The target is the RNA polymerase-binding protein DksA from Pseudomonas.

Target sequence: MNVEQLLAQSADQYMCEDQLEFFRQKLAEKAAMLRERIEKNQALCKIERQPDEADSASAEEDRSTATRLIEMDLQTLKQIDAAFKAIDAGDYGFCADTGEPITLQRLLVIPESLLSVEAMQAREARGRHQRAA

Starting minibinder: SDELLDAVYRFRRRFERRMDDLLEDILEAGQRTGAFPPGMSQDLLEAHEEFMEDFQDFMTELFFRLQRAMRQ

Folding the sequences together gives this model.
Amino acid sequence: MNVEQLLAQSADQYMCEDQLEFFRQKLAEKAAMLRERIEKNQALCKIERQPDEADSASAEEDRSTATRLIEMDLQTLKQIDAAFKAIDAGDYGFCADTGEPITLQRLLVIPESLLSVEAMQAREARGRHQRAA
Amino acid sequence: SDELLDAVYRFRRRFERRMDDLLEDILEAGQRTGAFPPGMSQDLLEAHEEFMEDFQDFMTELFFRLQRAMRQ
């Protein structure tokens, strides 16, 4: 099933077996891309260190920067794992905070999302406040 | 030093989210209006994927360059 076939389905077909299989495949493809990107970023960090990076202070800062760059991808992989579990539990496509259906357009762009746009925005506002406090 | 890198890191996250939101809105408008020719949604998703990969590569390079510049 392609994107046009998915979007042509009626609301009654929301998260039917073929839609779940479509998103299962999208999630698997994204996970593979993220693992490849993490490996590439880790390798890039090693190459920069080898000639001169016996100095522990400089090497430690490079590792810290590499960790930050990779951390987003690792967090996304965690969300992908949770999305697979939601598919297995029959909960995929429904906002974890509100129970409302998540739009197909959101899931086409962010298949690992377990939240609607509104719920994500609300959590981000709380997160900024909590970090500042 | 760490404040600048943290700010750039947060900018990257916000920018990525805004680009995702933009594509979401464009896809929703296209479906709502019926204005998209066949294959447009797939083409836009592919273009977005390519752009986001290029942006991630650029931001990774930027982080390493900024870190080296700040060390000197």

All structures and effects on binding described here are computational predictions rather than measurements.

What does Y9F do in the binder's first helix, where Tyr9 rests against target Arg68 and Met72 and hydrogen-bonds to the Arg68 backbone? The modelled interface holds level, so the starting design remains the running best. Phe9 loses the hydrogen bond but keeps both neighbours and adds target Leu69. The hydroxyl appears dispensable, although contacts also shift along the second helix.

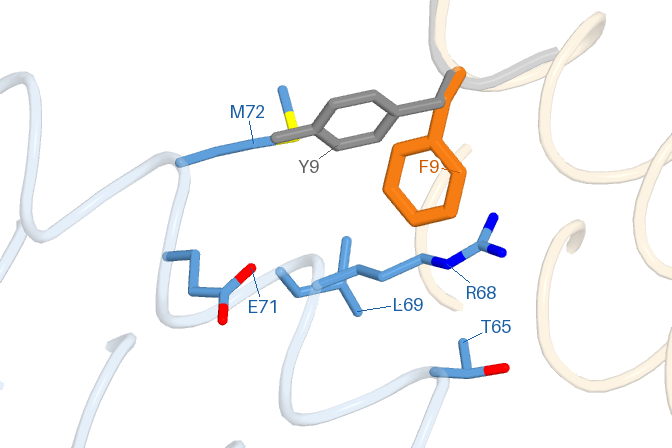
Y9F near target Arg68, Leu69 and Met72, with the old side chain in gray, the new one in orange and target residues in blue. Each close-up shows one of several predicted models, with close polar atoms joined by dashes; the text counts only contacts that most of the models share.

How does E16I fare, replacing a first-helix glutamate that only grazes target Met72? It outperforms the starting design in silico and becomes the running best. Ile16 settles against Met72, probably because a branched hydrocarbon suits methionine's nonpolar side chain better than a carboxylate, which prefers water.

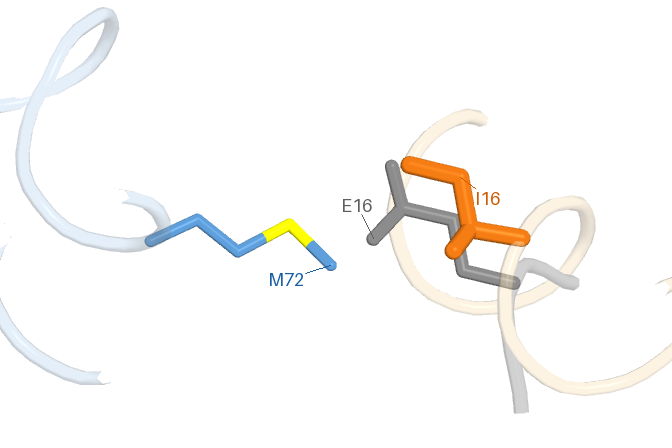
E16I beside target Met72.

What happens when D20R and Q42V come together? Binder Asp20, in the first helix, lies against target Val109 and Ile110, while Gln42, in the second, meets target Val3. The modelled interface deteriorates sharply, and both mutations are dropped. Arg20 keeps the same neighbours but comes close to target Lys30, and Val42 touches target Val3 and Glu4. Binder Ile16 and Leu45 lose their packing with target Met72 and Val109, respectively. Repulsion from Lys30 is a plausible cause, though the trial cannot separate the two mutations.

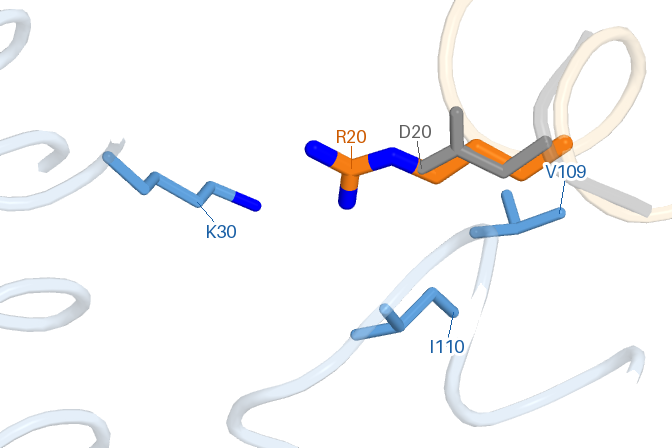
D20R with target Lys30, Val109 and Ile110.

Does S41A matter, given that this second-helix serine only brushes target Val3 and Leu7? The prediction hardly moves, and the running best keeps serine. Alanine generally favors helices, but here it stays just as peripheral, which may explain the tie.

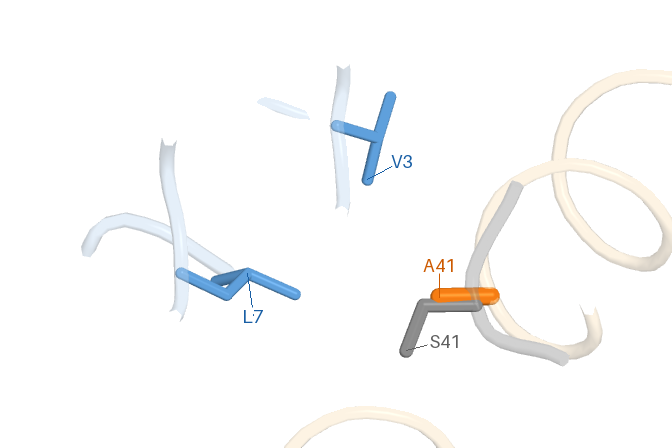
S41A near target Val3 and Leu7.

What follows from E28S, which shortens a first-helix side chain leaning on target Gln105? The variant matches the running best in silico and is set aside. Ser28 scarcely reaches Gln105, suggesting that the glutamate's packing contributes little.

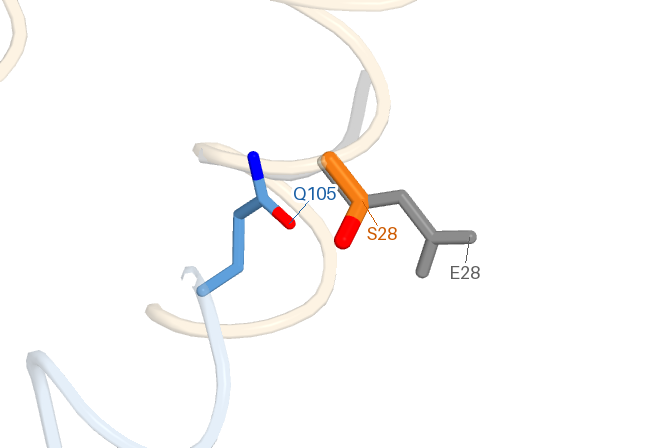
E28S beside target Gln105.

Near the start of the first helix, Leu5 makes glancing contact with target Arg68, so what does L5V change? The modelled interface is neither better nor worse, and leucine stays. Val5 sits against Arg68 while binder Phe63 loses its contact with that residue, so gain and loss may cancel.

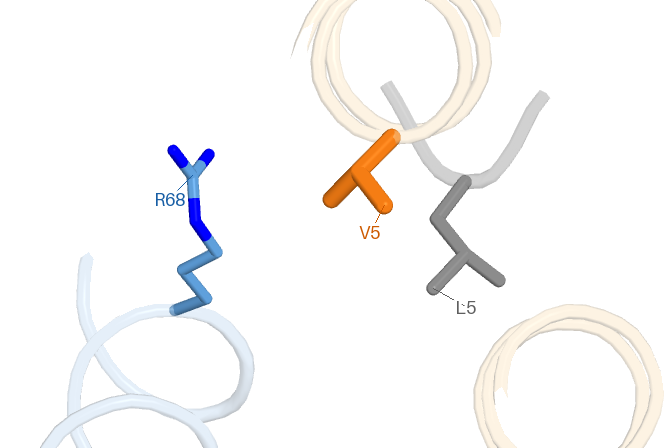
L5V beside target Arg68.

How does the first helix take R13K, where the arginine lies along target Met72? Performance in silico is about equal, and arginine is retained. Lys13 preserves the charge but only skims Met72, which suggests that close packing from this position is not essential.

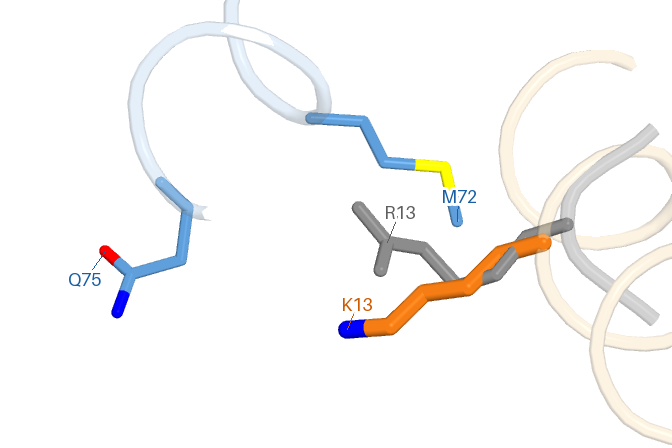
R13K with target Met72 and Gln75.

What if E28I is paired with S41A, changing the glutamate against target Gln105 and the serine at the fringe of target Val3 and Leu7? The pair ties with the running best in silico and is not kept. Ile28 still meets Gln105, Ala41 remains marginal, and binder Asp21 gains a salt bridge to target Arg106. An added contact evidently need not improve the prediction.

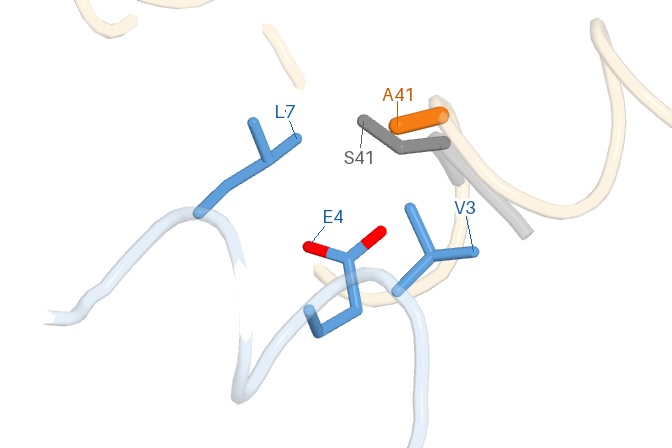
S41A with target Val3, Glu4 and Leu7.

How do Y9A and E24I act together in the first helix? In the running best, Tyr9 leans on target Arg68, while Glu24 touches target Gln105 and Arg106 and forms a salt bridge with the latter. The modelled interface improves, and both mutations join E16I in the running best.

Ala9 has no lasting contact with the target, whereas Ile24 fits against target Arg106, Val109 and Ile110. Binder Asp21 now pairs with Arg106, and binder Glu28 lies against target Thr103. Isoleucine plausibly covers the nonpolar patch while a nearby acid satisfies the arginine, but removing the tyrosine could also contribute.

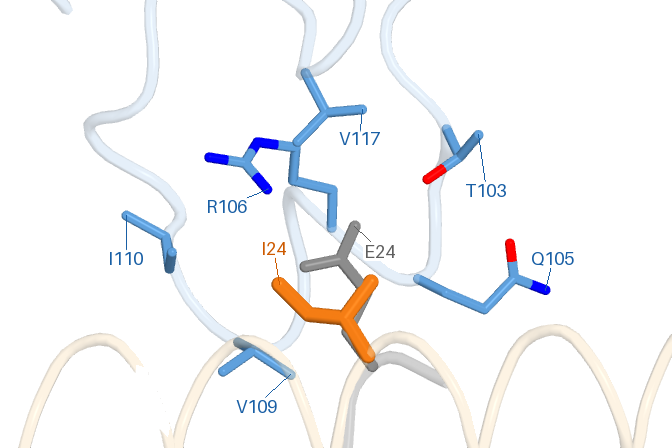
E24I among target Gln105, Arg106, Val109 and Ile110.

What comes of R12V, at a first-helix arginine in only faint contact with target Arg68 and Leu69? The variant underperforms in silico, so Arg12 stays. Val12 just grazes target Met72, while binder Ile16 loses its packing with Met72 and binder Phe63 with Arg68. The cost may be indirect, since the arginine's own contacts do not explain it.

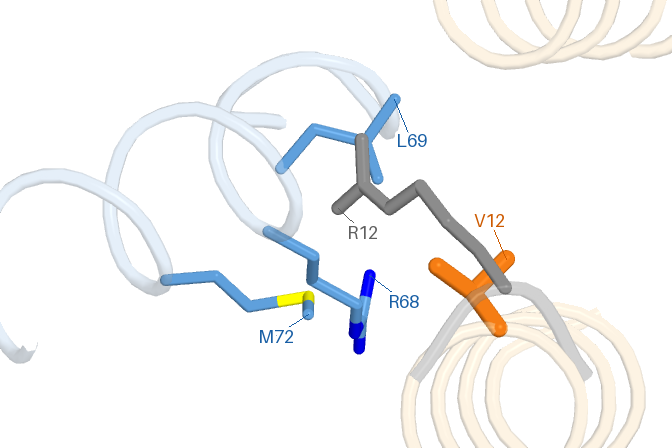
R12V near target Arg68, Leu69 and Met72.

At the end of the second helix, Arg71 forms salt bridges with target Glu61 and Asp62, so where does R71N lead? The modelled interface is about as good as before, and the running best stands. Asn71 hydrogen-bonds to Glu61. Salt bridges exposed to water often contribute little, which may be the case here.

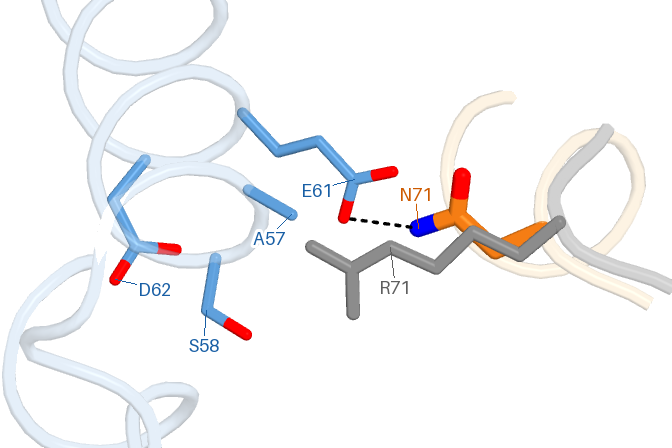
R71N near target Ser58, Glu61 and Asp62.

Does V8A have an effect, trimming a first-helix valine with no persistent target contact? It makes no appreciable difference in silico and is left behind. Ala8 does not engage the target either, consistent with a position outside the interface.

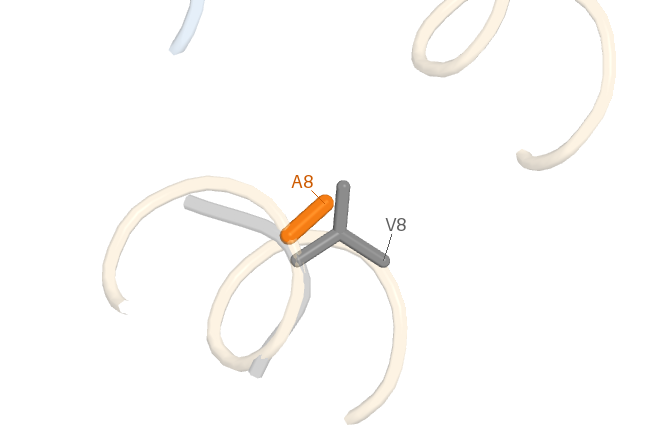
V8A, with no target residue close enough to be drawn.

What is the result of E49Y, where the second-helix glutamate forms a salt bridge with target Lys26? The prediction is essentially unchanged, and glutamate remains. Tyr49 gives up the charge pair and lightly touches target Met33, so this salt bridge also seems replaceable.

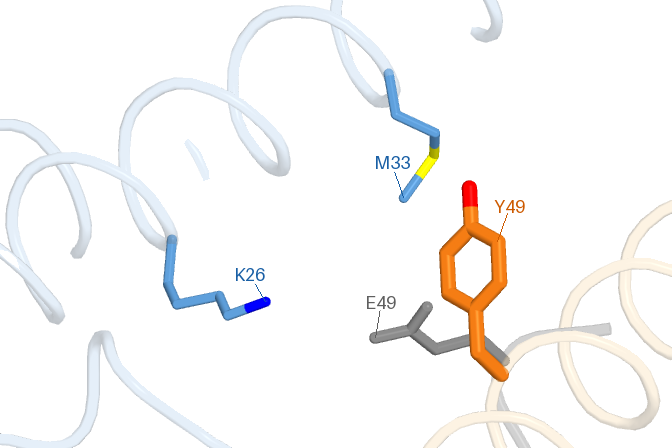
E49Y with target Lys26 and Met33.

How does R71Y compare, putting a ring in place of the arginine paired with target Glu61 and Asp62? It draws level in silico and is not adopted. Tyr71 lies against Glu61 and hydrogen-bonds to it. As with asparagine, a neutral hydrogen-bonding group appears sufficient.

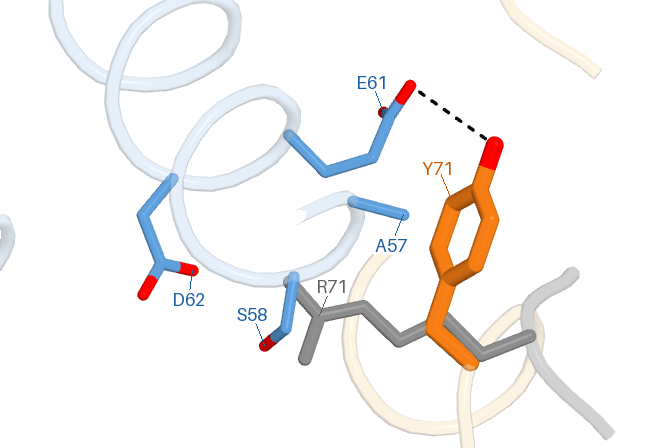
R71Y near target Ser58, Glu61 and Asp62.

What about E28K with F63S? Binder Glu28 hydrogen-bonds to target Thr103 and touches target Gln105, while Phe63, in the second helix, covers target Arg68 and Leu69. The modelled interface holds steady, and neither mutation is carried forward. Lys28 keeps both neighbours without the hydrogen bond, and Ser63 retains only Leu69. New contacts may compensate, including a salt bridge from binder Arg12 to target Asp73 and a hydrogen bond from binder Gln31 to target Gln105.

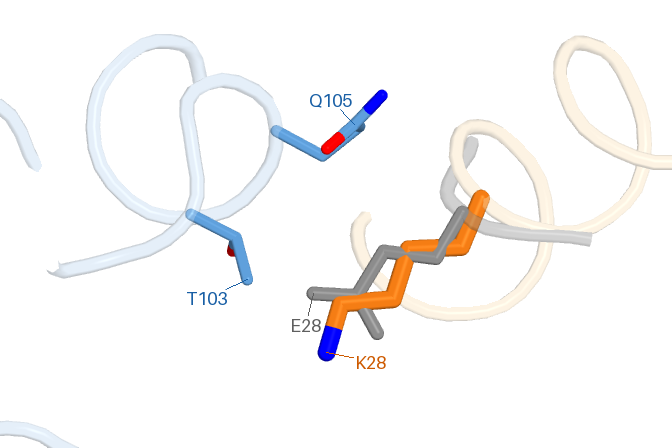
E28K beside target Thr103 and Gln105.

Late in the first helix, Gln31 hydrogen-bonds to the backbone of target Leu7, so how does Q31D turn out? The two designs perform alike in silico, and glutamine is kept. The shorter Asp31 loses that bond and merely brushes target Gln105, implying that the bond carries little weight.

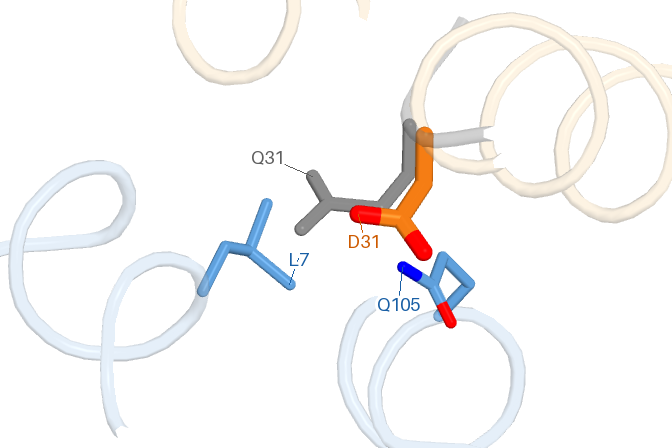
Q31D with target Leu7 and Gln105.

What do I24E and Q67N do in combination? Binder Ile24 sits against target Arg106, Val109 and Ile110, while Gln67, in the second helix, rests on target Thr65 and hydrogen-bonds to it and to the backbone of target Glu61. The pair underperforms the running best in silico and is discarded.

Glu24 regains its salt bridge to Arg106 but loses Ile110, and Asn67 keeps only the hydrogen bond to Thr65. Binder Asp21 no longer pairs with Arg106, and binder Glu28 loses its packing with target Thr103. This fits a preference for a nonpolar residue at binder position 24, although shortening Gln67 may share the blame.

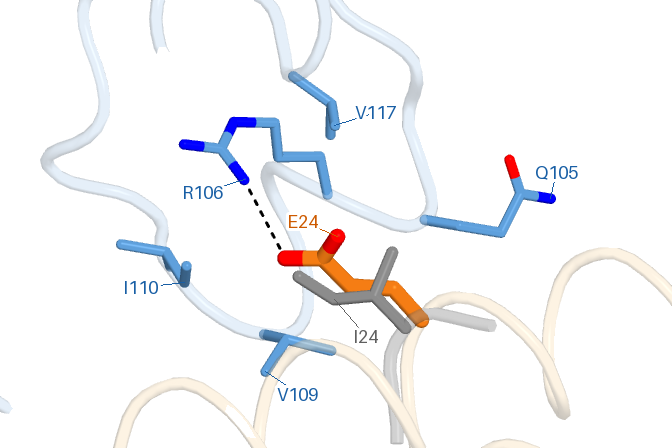
I24E among target Gln105, Arg106, Val109 and Ile110.

What happens when D20N removes the charge from the aspartate lying against target Val109 and Ile110? The modelled interface fares much the same, leaving the running best in place. Asn20 holds the same contacts, so a negative charge seems unnecessary here, and any harm from arginine more likely comes from its bulk or positive charge.

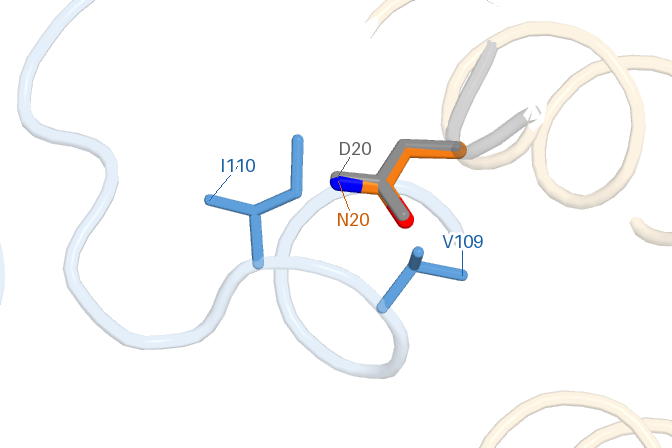
D20N beside target Val109 and Ile110.

The best design overall carries Y9A, E16I and E24I, and it outperforms the starting design in silico by a wide margin, with a confidently predicted interface.

Final sequence: SDELLDAVARFRRRFIRRMDDLLIDILEAGQRTGAFPPGMSQDLLEAHEEFMEDFQDFMTELFFRLQRAMRQ

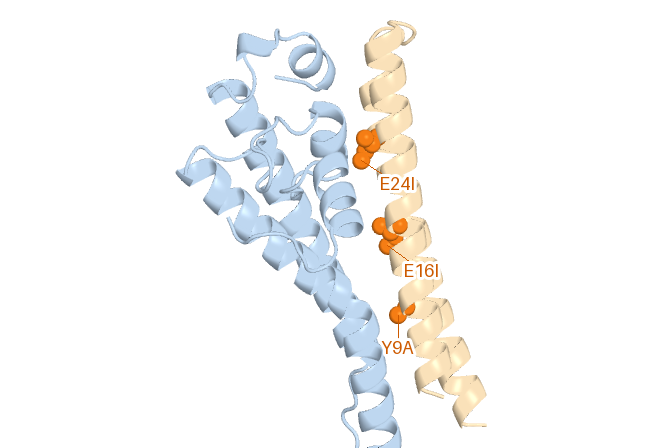
The final complex, with the target in pale blue, the binder in pale orange and the side chains of Y9A, E16I and E24I as orange spheres.

The predictions favor a binder whose first helix brings nonpolar side chains to the nonpolar patches of DksA. Ile16 against target Met72 has the clearest support. Ile24 against target Val109 and Ile110, with binder Asp21 pairing with target Arg106, is also favored, though it is tested only alongside other mutations. Binder position 9 needs no aromatic ring in that setting. The modelled interface also rests on binder Leu23 and Leu45 around target Val109, and on binder Phe64 against target Leu44, Cys45, Thr65 and Leu69, but no trial varies these.

Polar contacts from binder positions 28, 31, 49 and 71 tolerate the replacements tried without benefiting from them. The predictions favor keeping Arg12 over valine and a compact aspartate or asparagine at binder position 20. On the less certain evidence of paired mutations, they advise against placing an arginine near target Lys30, returning binder position 24 to glutamate, or shortening binder Gln42 to valine or Gln67 to asparagine.